# Nanobody mutations at the interface with a Bartonella DUF2293 protein

The target is a DUF2293 domain-containing protein from an unclassified Bartonella.

Target sequence: MTTKRNETHSKILTKLFPAIPFIDAEAIKEAVTAKHLRKFPPSIAIWLAAIAYIRHSYTDYDQLRDDGYDRDSALHFVRDSINETLTIWRSSRYLEDDEEQQLI

Starting nanobody, numbered sequentially along the chain: QVQLQESGGGLVQAGGSLRLSCAASGRTDSIYAMGWFRQAPGKEREFVAAVDLNVYYRYNADSVKGRFTISRDNAKNTVSLQMNSLKPEDTAVYYCAAFVYDRDTGEEYDYWGQGTQVTVSS

This is the structural model for those sequences.
Amino acid sequence: MTTKRNETHSKILTKLFPAIPFIDAEAIKEAVTAKHLRKFPPSIAIWLAAIAYIRHSYTDYDQLRDDGYDRDSALHFVRDSINETLTIWRSSRYLEDDEEQQLI
Amino acid sequence: QVQLQESGGGLVQAGGSLRLSCAASGRTDSIYAMGWFRQAPGKEREFVAAVDLNVYYRYNADSVKGRFTISRDNAKNTVSLQMNSLKPEDTAVYYCAAFVYDRDTGEEYDYWGQGTQVTVSS
């Protein structure tokens, strides 16, 4: 763990989510220090951590999975809720439509 | 616990295309992301593209943006990398990776394929 990488995470997070509440920002900055995220470029690590945090904290995703919905179905049901939180945070990025997510 | 089988590498002329595939087997329901990394001789392994399996979001390294597309087959735990407009600097061994987080133990695991050579001639 380095101070330079932590400063990079903070800069990226503020740029991505200009209106993110302080408590949510601190939680994501802690989550992004996980060992498994260090393999990714910092901007991708922040995005992965942020989406996981929103999914856990601001949607019914975990309950849907506990109820037996598979990953694809649970994501389908909560996509709008994730994007609503991203809108509140004034995010520059959103979960994309089907064309950009490319169905195979 | 997770096995990865890569295919699709080879030799291609600059401007050409290749499609890599990676099939995951074993305990695949705990994989949260899959992706591709590459390593050219004398360089460190670098990120190429990934898909987040919990929200179906795709990521590309800046160096391949617009040229490479990662995709997921919903029925097979397979990810593919479509590589278009290939350049000699894309020459590398390409590795598939799967990333697992075990919520019960807190343990993190990454699984890697053996790699497939992509060579782009000018």

All structures and binding effects described here are predicted by computation, and none is an experimental measurement.

## CDR2 and the target surface around Ile51 and Leu75

The nanobody mutant Asn54→Lys + Tyr56→Lys + Asp110→Gln is predicted to impair binding relative to the starting design, which serves as the reference until a mutant surpasses it. The mutations add positive charge to CDR2 and remove a negative charge from CDR3. Neither design settles into a reliable position on the target, so contacts cannot explain the difference.

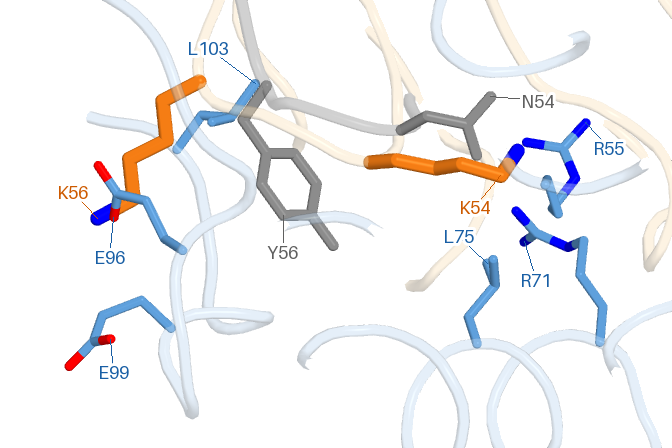
Asn54→Lys + Tyr56→Lys near target Arg55, Arg71, Leu75 and Glu96, with the old binder laid onto the new pose, old side chains in gray, new ones in orange and target residues in blue. In every panel, a dashed line is a polar contact in that particular model; the discussion ignores those that don't recur across predictions.

Val55→Trp + Tyr57→Gln, both in CDR2, is predicted to improve binding and becomes the reference. The nanobody now takes up a defined position. Its Trp55 lies against target Ile51, Arg55, Leu75, Arg79, Ile82 and Leu95, where a broad ring can cover both aliphatic side chains and the hydrocarbon stems of arginines. Its Gln57 hydrogen-bonds to target Trp47 and the backbone of Tyr94, and also touches Leu95. Either mutation could contribute to the gain.

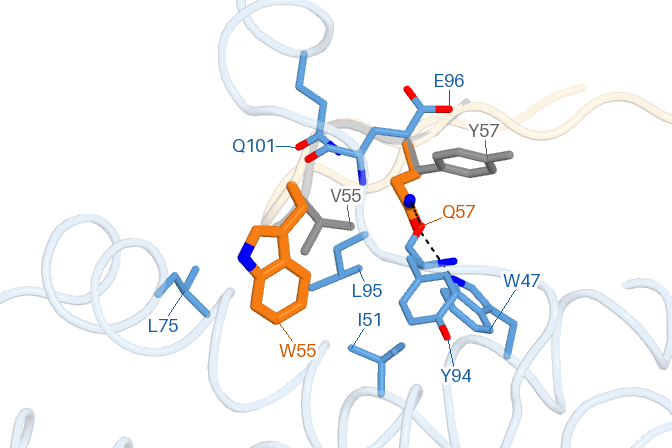
Val55→Trp + Tyr57→Gln among target Trp47, Ile51, Leu75, Tyr94 and Leu95, with the old binder laid onto the new pose.

Changing the same positions again, with Trp55→Ile + Gln57→Leu, is predicted to be harmful. Ile55 reaches only Ile51 and Leu95 of the target patch. Leu57 rests against target Trp47, but its side chain cannot form the hydrogen bonds of an amide. A new contact between binder Asp52 and target Leu48 apparently does not offset these losses.

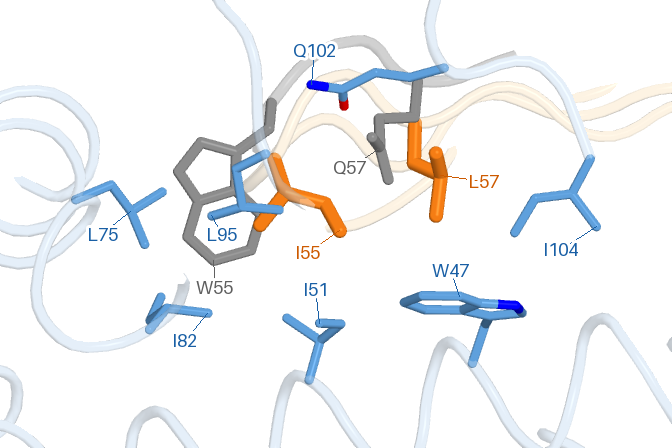
Trp55→Ile + Gln57→Leu beside target Trp47, Ile51, Leu75, Ile82 and Leu95.

The mutant Asn54→Asp + Trp55→Val + Asp110→Glu is less likely to bind, by the model. Binder residue 54 trades a hydrogen bond to target Arg71 for a salt bridge with Arg55, staying against Leu75. Binder Glu110 keeps the salt bridge to target Lys39 and adds contact with His36. Val55, however, covers only target Ile51 and Leu95, and binder Gln57 loses its hydrogen bonds. The shrunken hydrophobic contact is a plausible cause, though it is not tested alone here.

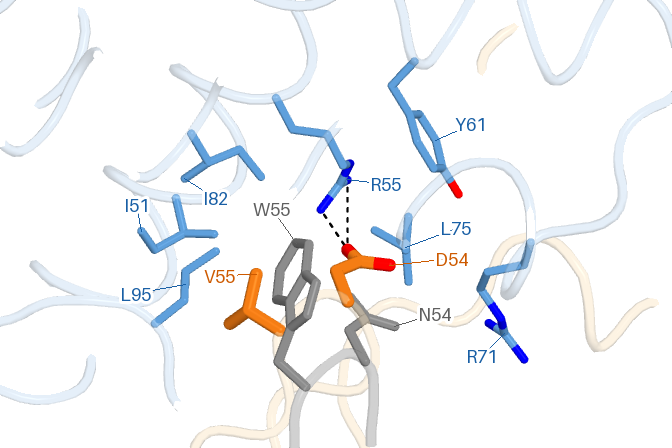
Trp55→Val + Asn54→Asp near target Ile51, Arg55, Arg71, Leu75 and Leu95.

## The CDR2 contacts around target Trp47 and Leu95

Asp29→Gly + Tyr59→Val is predicted to impair binding severely. In the reference, Asp29 of CDR1 only grazes target Arg71, whereas Tyr59 of CDR2 lies across target Ile44, Trp47 and Leu48 and hydrogen-bonds to Trp47. The mutant has no dependable placement. Valine lacks both the reach and the hydroxyl of tyrosine, which makes it the likelier culprit, although glycine may also loosen CDR1.

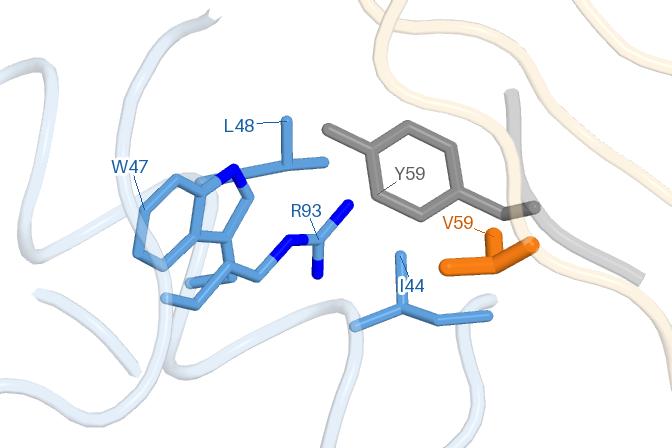
Tyr59→Val beside target Ile44, Trp47, Leu48 and Arg93.

For Leu53→Tyr + Tyr59→Ile + Phe99→Ile, the model finds binding far less likely and the position of the nanobody again uncertain. Leu53 of CDR2 is marginal in the reference, brushing target Arg71, but Phe99 of CDR3 sits against target Phe40. The mutant thus replaces the aromatic rings at 59 and 99 with branched aliphatic groups. Hydrophobicity alone may not suffice at 59, but the individual effects cannot be separated.

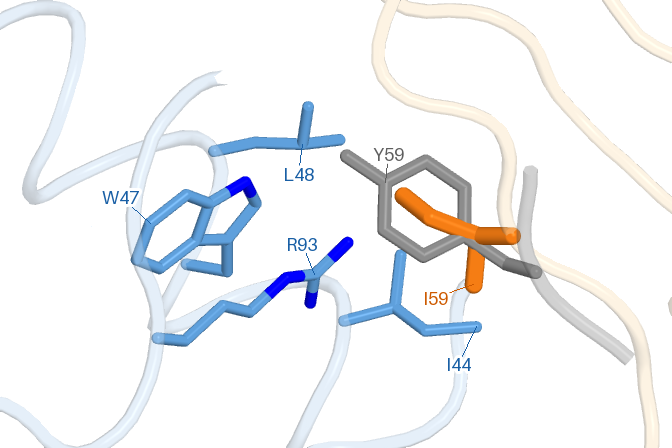
Tyr59→Ile with target Ile44, Trp47, Leu48 and Arg93.

Tyr59→Asp + Arg103→Asn is predicted to be harmful. Asp59 keeps contact with target Ile44 and forms a salt bridge with Arg93, but gives up Trp47 and Leu48. In CDR3, Asn103 loses the arginine's salt bridge to target Asp66 and only skims target Arg55 and His56. Elsewhere, binder Tyr32 and Gln57 lose their original hydrogen bonds, while Gln57 finds the backbone of target Glu96 and CDR3 gains contacts with target His36. These rearrangements seem insufficient to replace the ring and the original charge pair.

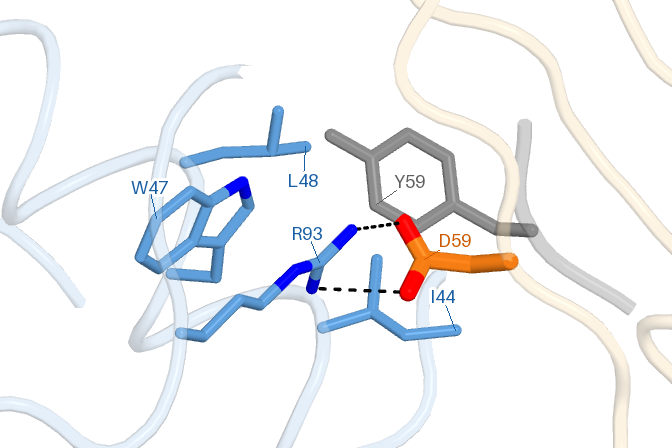
Tyr59→Asp near target Ile44, Trp47, Leu48 and Arg93.

On its own, Tyr59→Glu is predicted to be very harmful, and the model can no longer place the nanobody with confidence. This mutant isolates position 59. Together with the valine, isoleucine and aspartate mutants, it suggests that the largely nonpolar target surface of Ile44, Trp47 and Leu48 prefers a flat ring with a hydrogen-bonding group. The contacts do not show why glutamate fares worse than the aspartate-containing mutant.

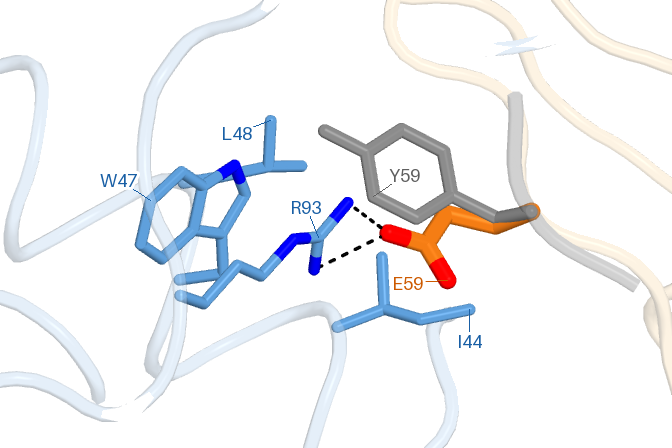
Tyr59→Glu next to target Ile44, Trp47, Leu48 and Arg93.

The single mutation Trp55→Gln is predicted to impair binding. Of the target patch covered by the tryptophan, glutamine retains only Leu95. Binder Gln57 also loses its hydrogen bonds, while binder Asp52 meets target Leu48. Since isoleucine and valine likewise cover less of the patch, size appears to matter at 55 as well as nonpolar character.

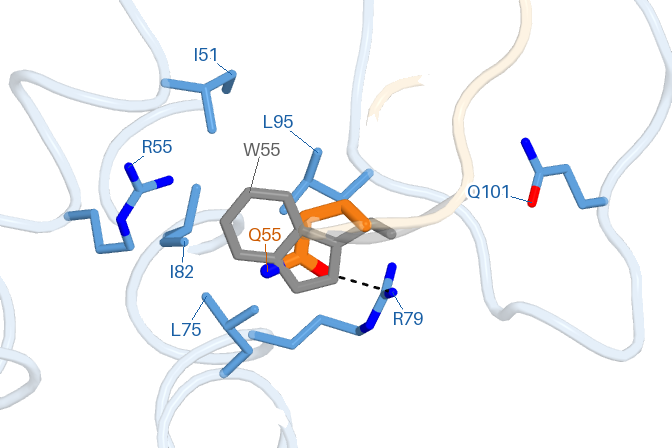
Trp55→Gln among target Ile51, Arg55, Leu75, Arg79, Ile82 and Leu95.

## CDR3 at target His36

Glu108→Tyr, in CDR3, is predicted to improve binding greatly and is carried forward in the new reference. The glutamate both touches and hydrogen-bonds to target His36, whereas the tyrosine keeps only the close contact. Hydrogen bonds from binder Tyr32 to target His36, and from binder Gln57 to target Trp47 and Tyr94, also disappear. An aromatic face may suit the histidine ring better and cost less to remove from water than a carboxylate, but the contacts alone do not account for so large a gain.

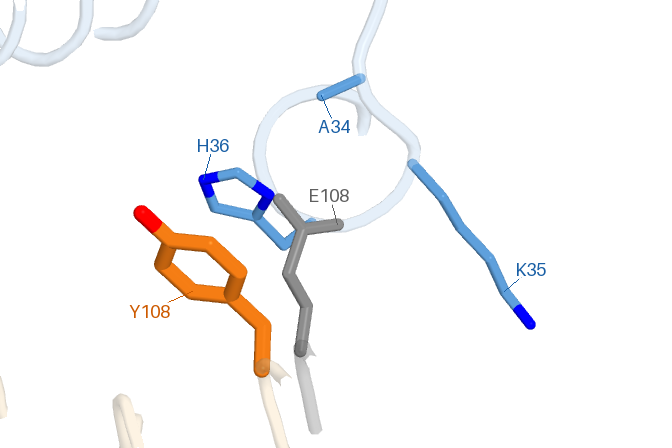
Glu108→Tyr beside target Ala34, Lys35 and His36.

With Tyr108→Val, the nanobody is less likely to bind, by the model. Valine still touches target His36, and binder Tyr32 regains its hydrogen bond to that residue, but the backbone of binder Ile31 loses one to target Arg71. A small nonpolar group evidently does less here than tyrosine, consistent with a benefit from the larger ring.

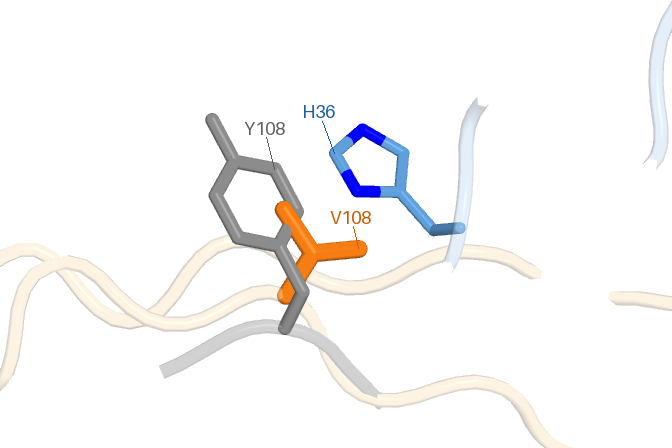
Tyr108→Val at target His36.

## The Phe40 surface and the edges of the interface

The model predicts Ala33→Leu + Arg58→Ile to be helpful, and this mutant becomes the reference. Ala33 of CDR1 has no lasting contact with the target, whereas the longer leucine reaches Phe40. Position 58 of CDR2 stays peripheral, exchanging glancing contacts with target Asp98, Glu100 and Gln101 for similar ones with Arg93 and Gln102. Binder Gln57 recovers its hydrogen bonds to target Trp47 and the Tyr94 backbone. Filling space beside Phe40 is a reasonable explanation, though neither mutation is tested separately.

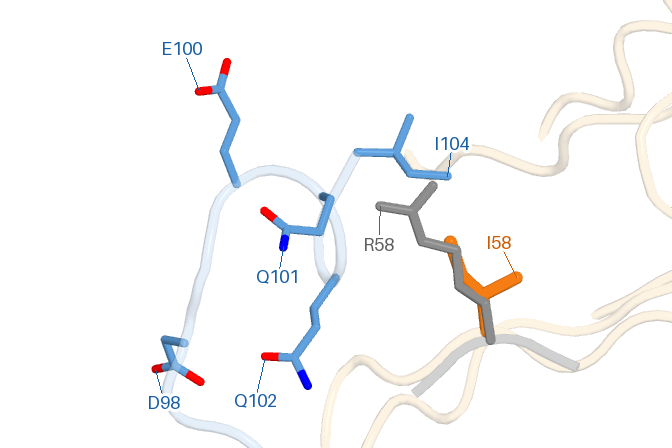
Arg58→Ile near target Asp98, Glu100, Gln101 and Gln102.

Leu33→Glu + Tyr108→Asp is predicted to impair binding sharply. Carboxylates replace the side chains that meet target Phe40 and His36, and no reliable arrangement of the complex remains. Burying a charge beside phenylalanine is generally costly, and aspartate offers little surface to the histidine, so both mutations may contribute.

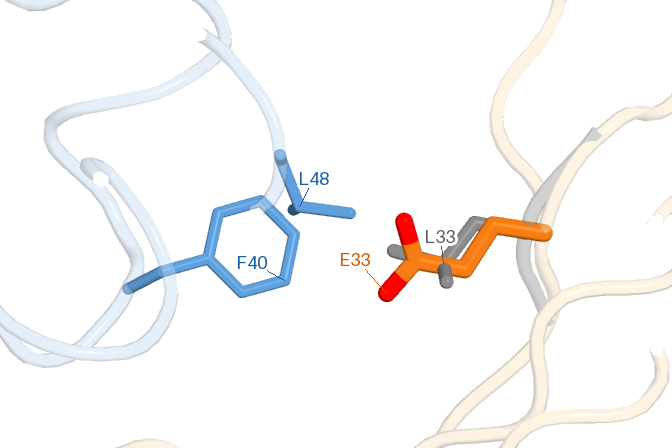
Leu33→Glu near target Phe40 and Leu48, with the mutant laid onto the earlier design's pose.

The conservative CDR2 pair Leu53→Ile + Tyr56→Phe is predicted to be harmless but of no clear benefit, so the reference is unchanged. Isoleucine, like leucine, only brushes target Arg71. Binder residue 56 moves from a faint contact with target Gln102 to a closer one with Asp98. A nonpolar ring probably gains little against an acidic side chain.

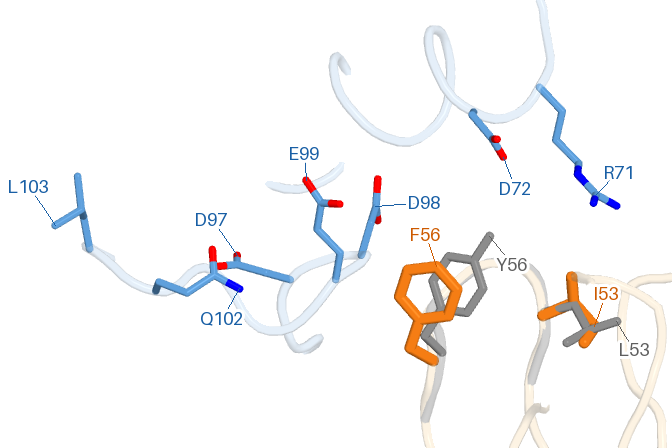
Tyr56→Phe + Leu53→Ile near target Arg71, Asp98 and Gln102.

Tyr56→Ser + Phe99→Asn + Asp110→Ile is predicted to improve binding, and all three mutations enter the reference. Ser56 remains at the margin, near target Asp98 and Gln101. Asn99 gives up the phenylalanine's contact with target Lys39, but stays against Phe40 and adds a hydrogen bond to the His36 backbone. Ile110 lies against target His36, whereas the aspartate by this stage only grazes Lys39.

Other contacts shift too. Binder Tyr101 meets target His56, binder Tyr108 hydrogen-bonds to target Arg55 and His56, and binder Gln57 loses contact with target Leu95. The gain may reflect a better-seated CDR3, but cannot be assigned to one mutation.

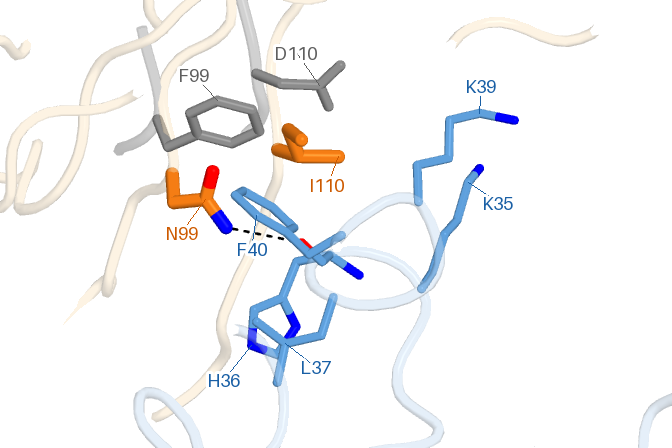
Phe99→Asn + Asp110→Ile beside target His36, Lys39 and Phe40.

## Contacts around target Ile51 and His56

The mutant Trp55→Asp + Tyr108→Phe is much less likely to bind, by the model. In the reference, Trp55 covers target Ile51, Leu75, Arg79, Ile82 and Leu95, and its backbone hydrogen-bonds to Gln101. Aspartate makes only fleeting contact with target Leu95 and Asp98. Phe108 keeps target His36 and adds Ala52, but has no hydroxyl to bond to Arg55 and His56. Binder Gln57 also loses its bond to target Trp47, and binder Tyr59 separates from target Leu48. Losing the tryptophan fits the earlier results at 55, while the cost of the missing hydroxyl remains unresolved.

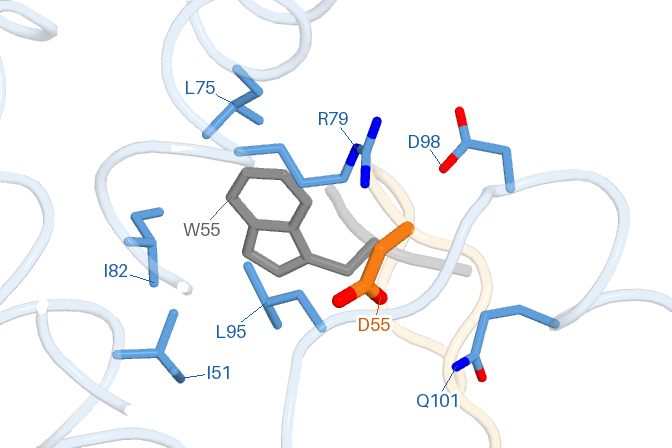
Trp55→Asp among target Ile51, Leu75, Arg79, Ile82, Leu95 and Asp98.

## The interface as a whole

The best design carries Ala33→Leu + Val55→Trp + Tyr56→Ser + Tyr57→Gln + Arg58→Ile + Phe99→Asn + Glu108→Tyr + Asp110→Ile. It is far more likely to bind than the starting nanobody, by the model, and its interface is predicted with confidence.

Final nanobody: QVQLQESGGGLVQAGGSLRLSCAASGRTDSIYLMGWFRQAPGKEREFVAAVDLNWSQIYNADSVKGRFTISRDNAKNTVSLQMNSLKPEDTAVYYCAANVYDRDTGEYYIYWGQGTQVTVSS

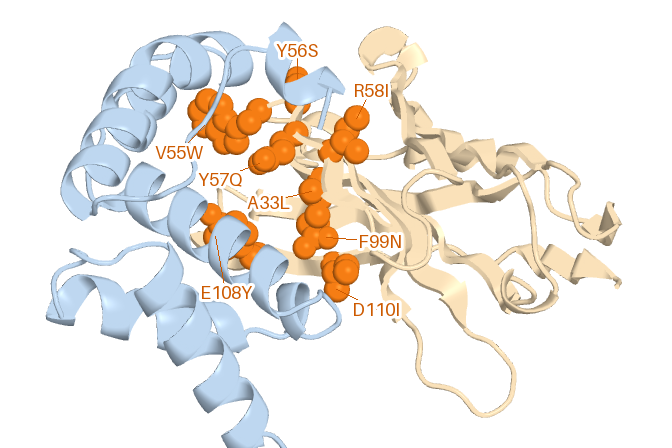
The whole final complex, with the target in pale blue, the binder in pale orange and side chains that differ from the start as orange spheres.

The predictions favor aromatic side chains at three binder positions, each supported by a single mutation. Trp55 spans the target patch around Ile51, Leu75, Ile82 and Leu95. Tyr59 covers target Ile44, Trp47 and Leu48 while hydrogen-bonding to Trp47. Tyr108 rests on target His36 and, in the final design, hydrogen-bonds to Arg55 and His56.

The supporting positions are less well isolated. The favored design places nonpolar Leu33 against target Phe40 and Leu48, and Ile110 against His36. It uses amides at 57 and 99 to bond to target Trp47 and the His36 backbone, and keeps Arg103 paired with target Asp66, despite the nearby like charge of Arg65. Framework residues Phe37, Phe47 and Trp112, which are not varied, cover the target stretch from Lys39 to Ile44. Binder positions 53, 56 and 58 are peripheral and appear more tolerant.

The predictions disfavor smaller side chains at binder positions 55, 59 and 108, even hydrophobic ones, and acidic groups at those positions or, less certainly, at 33. Mutants that gain a salt bridge while giving up one of these rings are still predicted to bind less well, so the model favors covering the target's nonpolar and aromatic surfaces first and adding polar contacts around them.